Student: The target is a maleylpyruvate isomerase N-terminal domain-containing protein from an unclassified Streptomyces.

Target sequence: MDHIDRIPLFRSEAAAFEKAVRRAYDRGDPVPSVPSCPEWTVTDLVRHLGGVHRFVAHVLRERITAPPDTADLTLPEAPDGPDALTDWFARGARELAELLSELGPDTPVWTWSVEQTSGFWLRMQLIELAVHRWDAESATGAPPPSPQASPRTP

Starting minibinder: MFFLFLFAAGGSEDEERFERDYRIYSAVFDEFKKRTQHKNLSDQEPIDLMMEMKAKFAELVEEEKKKQ

A model of the two together, with the target as the first chain:
């Protein structure tokens, strides 16, 4: 699977995550059931992903090539309230997808890996989003299989 | 994933839970980074590893809660 194929998958996983989040909020059931980050609510998941997506977008926009000092970063804070928070996530994910699509896979940027490219970020963020989409869906029912692979049940 | 706890400082009633979980999460994620530091990383390897690390994180959080 290449970069071009992963962009639509990322958008699809973001939309599925958003749908699961809105479903959970409509039911007032904020806690993912299993296996997940213990005691994390749906709100915690949304804040986490929205923040991660904005951090990655920052690295990409600025073409950062050395490990960033997180103490110096000022990223937008997540708003309060289910609708505002969910909209905030959706905007961040959309902007990240657009940026990754525009840059392509070979833009040099800092990563925590030997692969210092924008393509590495898309691959990792697709996986993280899919895993947390699974977490969000488990908050209102049995978890589905993860995309593209057979998940290991802990 | 890396920085949510550092930048979500506003008004959380569960700050002690977040701080505990962040310490454990950081240690688990350090291991994830070490095991994904090689060339030709497959698409499946980080999926399997992230699922493993989530299970480890849940286990360590439960162990930490028992100490309290």
């Amino acid at each position: 699977m290449d970069h071009i194929d992963r962009i639509p998958l990322f958008r699809s996983e973001a939309a599925a995550f958003e749908k699961a989040v809105r479903r959970a909020y409509d039911r007032g059931d904020p806690v993912p059931s299993v296996p997940s980050c213990p005691e994390w609510t749906v709100t915690d998941l949304v804040r986490h992903l929205g923040g991660v997506h904005r951090f990655v977008a920052h690295v990409l926009r600025e073409r950062i090539t050395a490990p960033p000092d997180t103490a110096d970063l000022t990223l937008p804070e997540a708003p309060d309230g289910p609708d505002a928070l969910t909209d905030w996530f959706a905007r961040g994910a959309r902007e990240l997808a657009e940026l990754l699509s525009e840059l392509g896979p070979d833009t040099p940027v800092w990563t925590w890996s030997v692969e210092q490219t924008s393509g590495f970020w898309l691959r990792m963020q697709l996986i993280e989003l899919a895993v947390h989409r699974w977490d969000a869906e488990s908050a209102t029912g049995a978890p589905p299989p993860s995309p593209q692979a057979s998940p290991r049940t802990p | 994933m890396f920085f949510l706890f550092l930048f979500a400082a506003g008004g959380s009633e569960d700050e002690e839970r977040f701080e505990r979980d962040y310490r454990i999460y950081s240690a688990v994620f350090d291991e994830f980074k070490k095991r994904t530091q090689h060339k030709n990383l497959s698409d499946q390897e980080p999926i399997d590893l992230m699922m493993e690390m989530k299970a480890k994180f849940a286990e360590l959080v439960e162990e930490e809660k028992k100490k309290q």

Tutor: All structures and outcomes here are predictions, with no measurements behind them.

Student: How does a candidate with binder mutations F2->W, R17->M and Q44->R fare?

Tutor: It is inferior by the score, so the starting design remains the baseline. Q44 originally rests against the target's A149, while F2 and R17 only graze the surface. The candidate cannot be placed reliably, leaving the cause open.

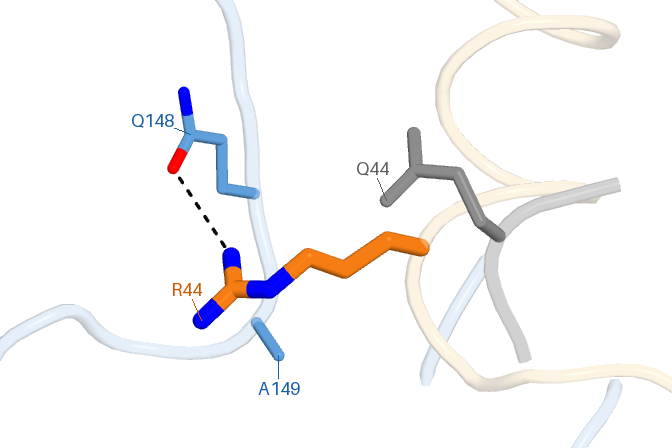
Q44->R beside target Q148 and A149, with the old side chain gray, the new one orange and target residues blue. Each close-up shows one of several predicted models, with close polar atoms joined by dashes; the description keeps to bonds found in a majority of the models.

Student: What about M1->Q, R17->H, K33->R and V61->P?

Tutor: This candidate is inferior by the score. K33 normally lies against the target's W112. V61 has no lasting contact, but proline there may disrupt the binder's second helix. The new contacts are uncertain.

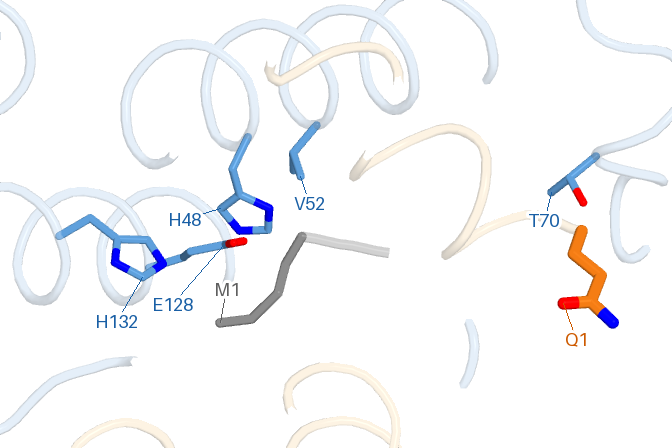
M1->Q overlaid on the baseline pose, near target H48, E128 and H132.

Student: And F3->L, F18->L, R20->D and K54->E?

Tutor: By the score it is inferior, with no dependable placement. R20 and K54 form salt bridges with the target's E39 and D135, respectively, so reversing their charges plausibly turns attraction into repulsion.

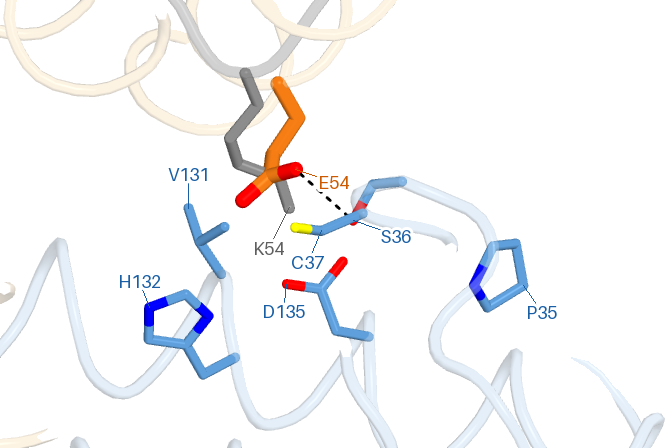
K54->E near target S36, V131 and D135.

Student: What do L4->V, R17->S and K33->V give?

Tutor: A candidate that is inferior by the score, its position unresolved. Of these residues, only K33 has a substantial baseline contact, and valine may be too short to reach the target's W112.

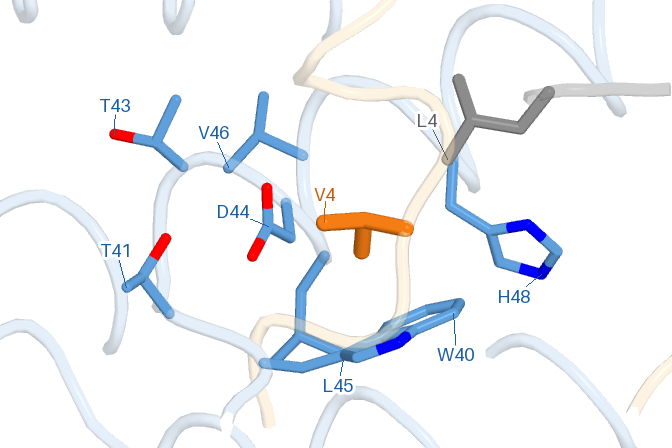
L4->V overlaid on the baseline pose, near target W40, D44 and H48.

Student: How about F2->S, D21->A, K54->L and V61->A?

Tutor: That is inferior by the score. Leucine cannot reproduce K54's salt bridge to the target's D135, a possible cause, though no trustworthy complex emerges.

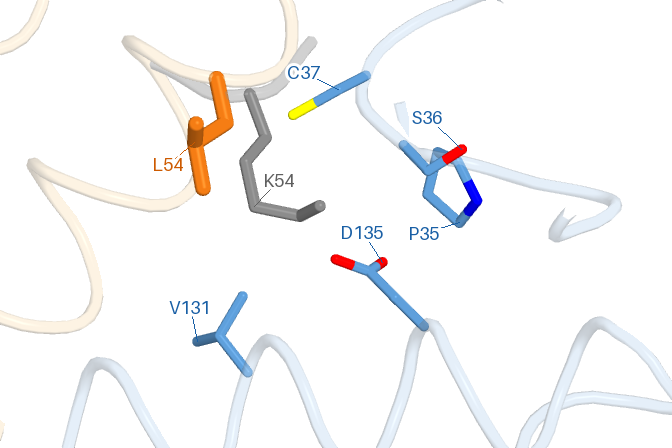
K54->L overlaid on the baseline pose, near target V131 and D135.

Student: What happens with F3->G, T36->Y and P46->S?

Tutor: The candidate is far superior by the score and becomes the baseline. In the first helix, T36's backbone hydrogen bond to the target's S113 gives way to a tyrosine nestled against target W112, F120 and M124. A large ring plausibly suits that nonpolar patch. In the second helix, S46 retains proline's contact with target I127 but not M124, while G3 gives up the loop's contacts with target F55 and T70. Elsewhere, binder Q37 gains a hydrogen bond to the target's V114 backbone, and binder D43 a salt bridge to its R123. No mutation can take sole credit.

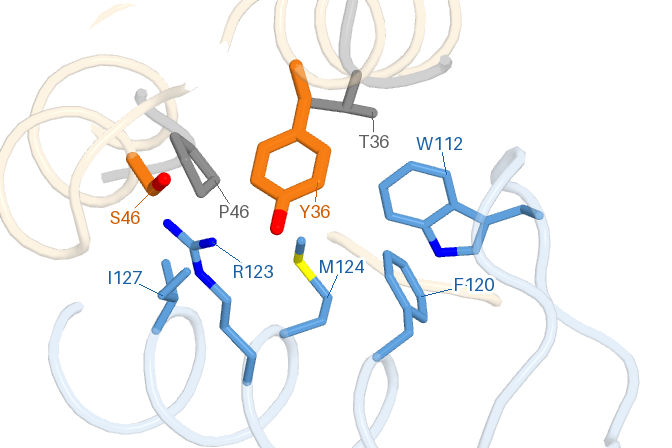
T36->Y and P46->S near target W112, F120, M124 and I127.

Student: And S42->Q, D43->W, Q44->I and M51->V?

Tutor: By the score, this one is far inferior, and its placement is unreliable. Baseline D43 pairs with the target's R6 and R123, Q44 hydrogen-bonds to its backbone at P147 and A149, and M51 fits against its V131, W134 and P147. The replacements probably sacrifice both polar bonds and nonpolar reach.

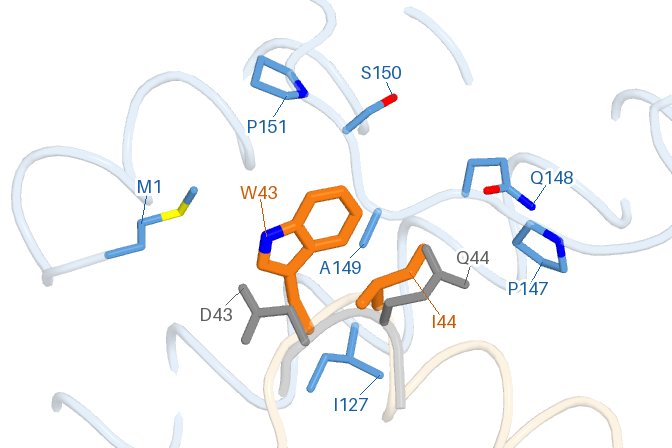
D43->W and Q44->I overlaid on the baseline pose, near target P147, Q148 and A149.

Student: What about F5->S, A8->Y, Q37->E and K54->R?

Tutor: It is superior by the score, and all four mutations carry forward. S5 hydrogen-bonds to the target's H48, which F5 only brushes, and Y8 reaches its G51 where alanine has no steady partner. E37 keeps the bond to the target's V114 backbone and adds one to its S113. R54 preserves the salt bridge to target D135, trading contact with V131 for a hydrogen bond to target S36. The binder shifts, gaining bonds to the target's W40 and E39 but losing those to R123. The added hydrogen bonds may together explain the gain.

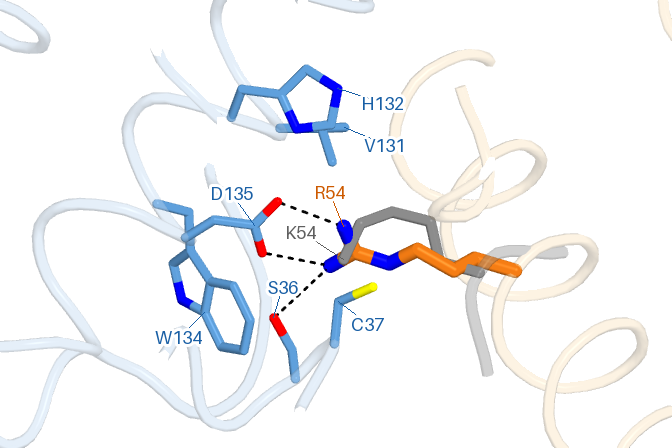
K54->R near target S36, V131 and D135.

Student: How do Y8->L, E13->K, R17->E and K66->A fare?

Tutor: The candidate is about level by the score, so the baseline stays. Y8's contact with target G51 and R17's bond to target E39 disappear, as does E13's unfavorable proximity to target D44. Position 66 has no steady contact either way. As the binder shifts, G3 and S5 lose their hydrogen bonds and L6 settles against the target's W40, D44 and H48, so gains and losses may cancel.

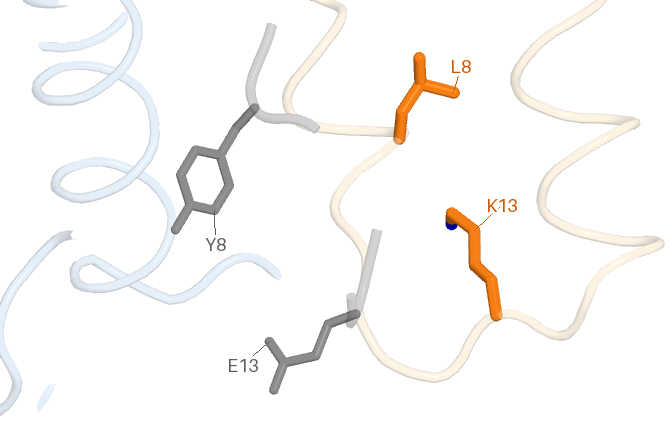
Y8->L and E13->K, with the baseline binder overlaid on the new pose and no target residue near enough to draw.

Student: And F7->Y, R17->K, F32->R and K33->E?

Tutor: That combination is far inferior by the score, without a reliable docking. Baseline F32 lies against the target's W112 and M124, where arginine's charge may be costly to bury. Tyrosine also adds a hydroxyl where F7 meets the target's nonpolar V52 and F55.

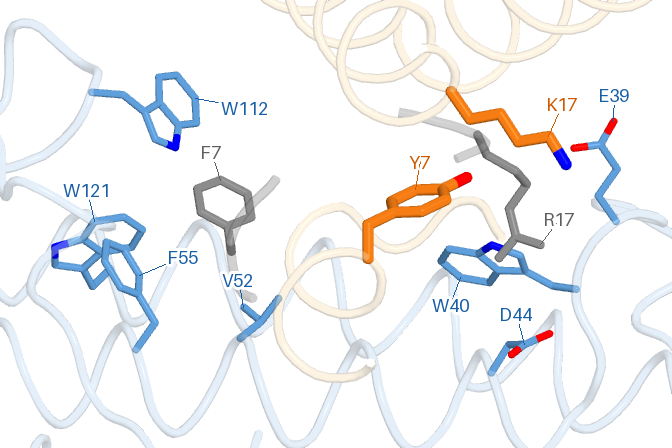
F7->Y and R17->K overlaid on the baseline pose, near target E39, V52 and F55.

Student: What comes of L4->G, S12->I and M51->K?

Tutor: The result is far inferior by the score. L4 and S12 have little contact to lose, so suspicion falls on lysine replacing M51 against the target's hydrophobic V131, W134 and P147. The new arrangement is too uncertain to confirm that.

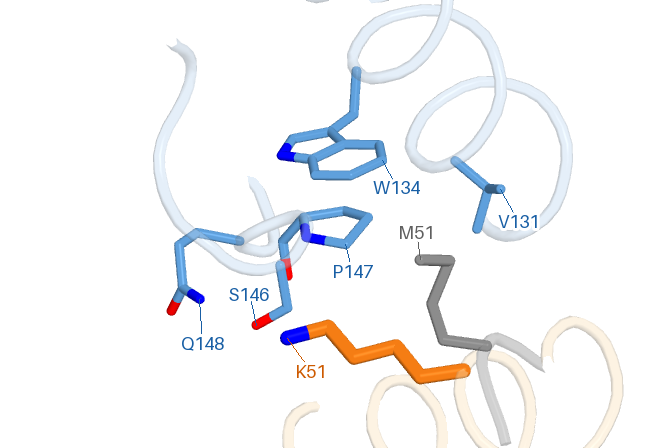
M51->K overlaid on the baseline pose, near target V131, W134 and P147.

Student: How about E13->L, D14->E, E37->Q and D43->P?

Tutor: It is far inferior by the score, with no clear placement. Proline removes the charge D43 pairs with target R6, and lengthening D14 may disturb its hydrogen bond to target W40. Glutamine at 37 seems less suspect, since an earlier baseline carries it.

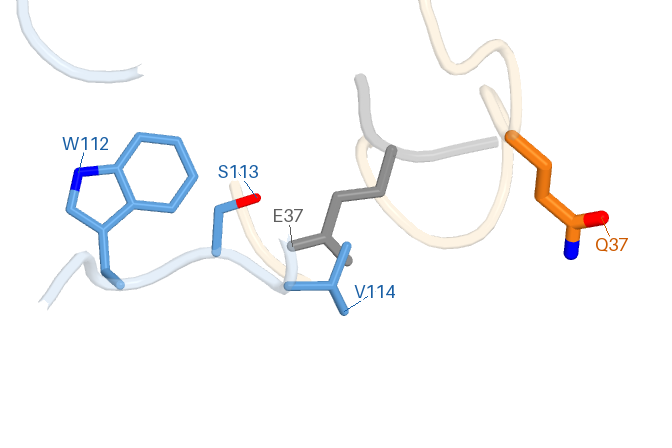
E37->Q overlaid on the baseline pose, near target S113 and V114.

Student: And M1->N, Y36->V, D43->E and M50->I?

Tutor: By the score it is far inferior, and its contacts are unresolved. Valine probably cannot cover the target's F120 and M124 as Y36 does. Branched isoleucine may fit poorly where flexible M50 lies along target I127, E128 and V131.

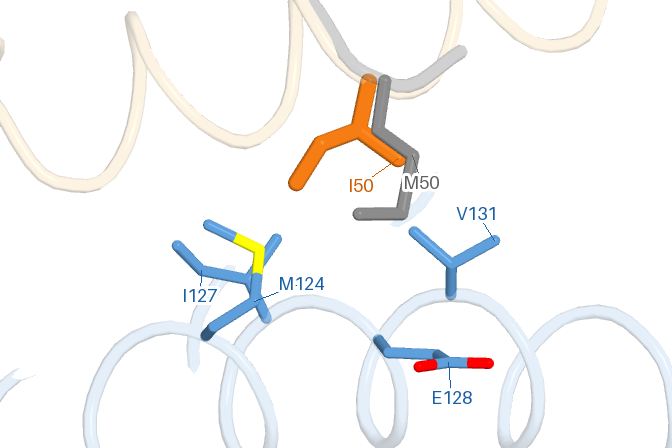
M50->I overlaid on the baseline pose, near target I127, E128 and V131.

Student: What do D14->E, R17->D, F29->K and Q44->Y give?

Tutor: A candidate far inferior by the score, whose position is uncertain. F29's ring against target W112 is gone, and tyrosine may not reproduce Q44's bonds to the target backbone. Aspartate at 17 could also repel the target's E39, although glutamate there is tolerated in another combination.

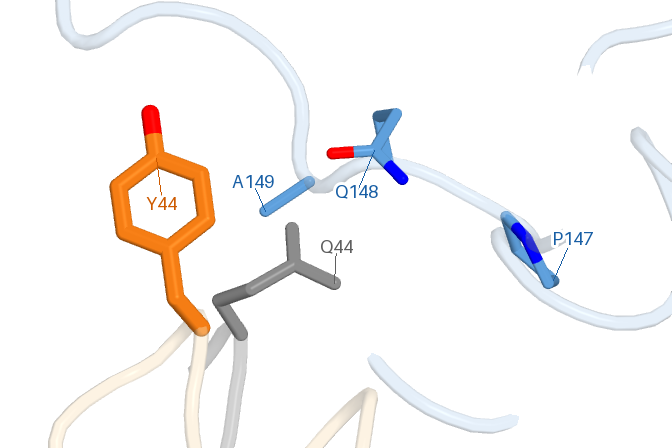
Q44->Y overlaid on the baseline pose, near target P147, Q148 and A149.

Student: What happens with Y8->G, E13->D, E37->F and Q44->E?

Tutor: This set is far inferior by the score and yields no dependable complex. Phenylalanine's side chain cannot hydrogen-bond to target S113 and V114 as E37 does. Glutamate at 44 lacks glutamine's amide donor, which likely matters for bonding to the target's backbone at P147 and A149.

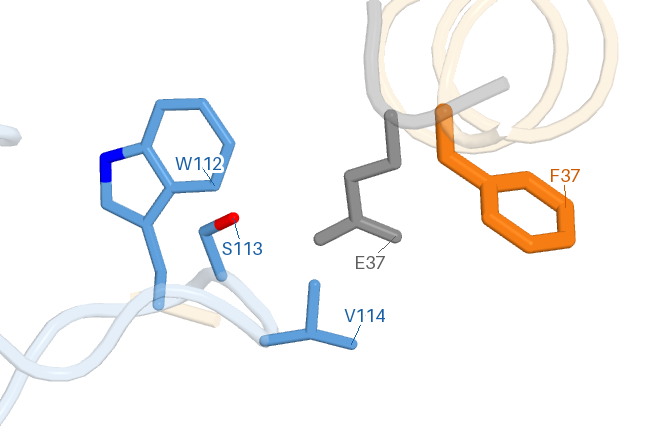
E37->F overlaid on the baseline pose, near target W112, S113 and V114.

Student: And F7->L, F32->L, K33->E and Y36->F?

Tutor: Far inferior by the score, although three of the mutations look conservative. Baseline F32, K33 and Y36 together cover the target's W112, F120 and M124, so exact shape may matter, or the charge reversal may be responsible. Without a reliable structure, the contacts cannot say.

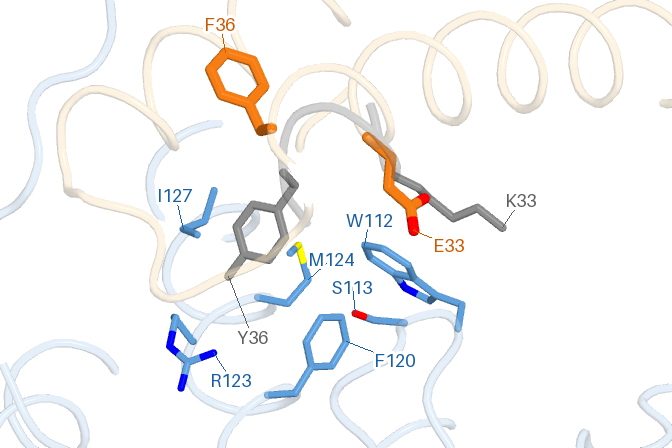
Y36->F and K33->E overlaid on the baseline pose, near target W112, F120 and M124.

Student: What about R17->Q, F18->R and M51->K?

Tutor: By the score, it is far inferior. K51 loses methionine's contacts with target V131, W134 and P147, again suggesting that this patch disfavors charge. Q17 only brushes target E39, and R18 brings a like charge near target R47, where F18 has no steady contact. The binder shifts, making some new helix contacts but losing loop contacts with target H48, W40 and F55.

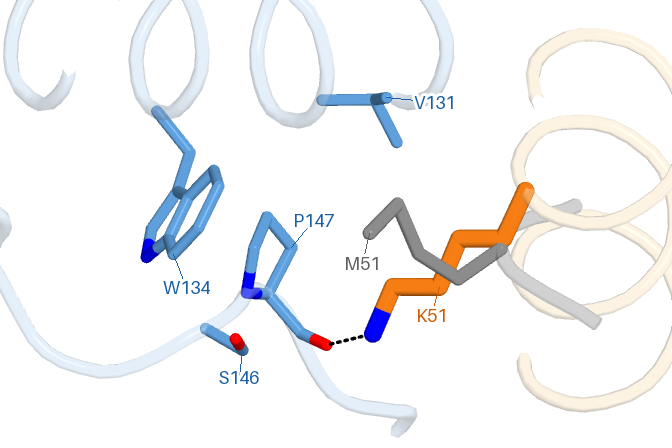
M51->K near target V131, W134 and P147.

Student: Which design is best overall?

Tutor: The baseline carrying F3->G, F5->S, A8->Y, T36->Y, Q37->E, P46->S and K54->R. It is far superior to the start by the score, with a confidently predicted interface.

Final sequence: MFGLSLFYAGGSEDEERFERDYRIYSAVFDEFKKRYEHKNLSDQESIDLMMEMRAKFAELVEEEKKKQ

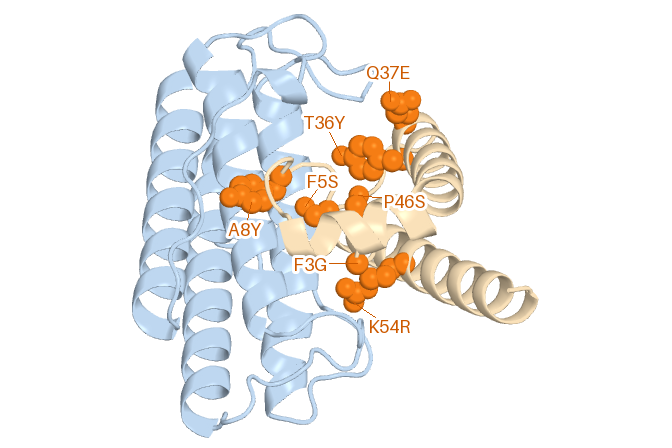
The final complex, with the target pale blue, the binder pale orange and side chains that differ from the start as orange spheres.

Student: What does this target want from a binder?

Tutor: The predictions favor covering two nonpolar patches. Aromatic binder residues F29, F32 and Y36, helped by K33, cover the target's W112, F120 and M124. Hydrophobic I47, M50 and M51 cover its I127, V131, W134 and P147.

Around these, they favor a hydrogen-bonding side chain at binder position 37, aspartate at 43 for target R6, glutamine at 44 for the target backbone, and positive residues at 20 and 54 for target E39 and D135. Binder positions 8, 13 and 17 appear more forgiving.

Candidates fare poorly when they put charges at 29, 32 or 51, shrink the ring at 36 to valine, or strip out those polar partners. Because every candidate combines mutations, each single-position preference remains an inference.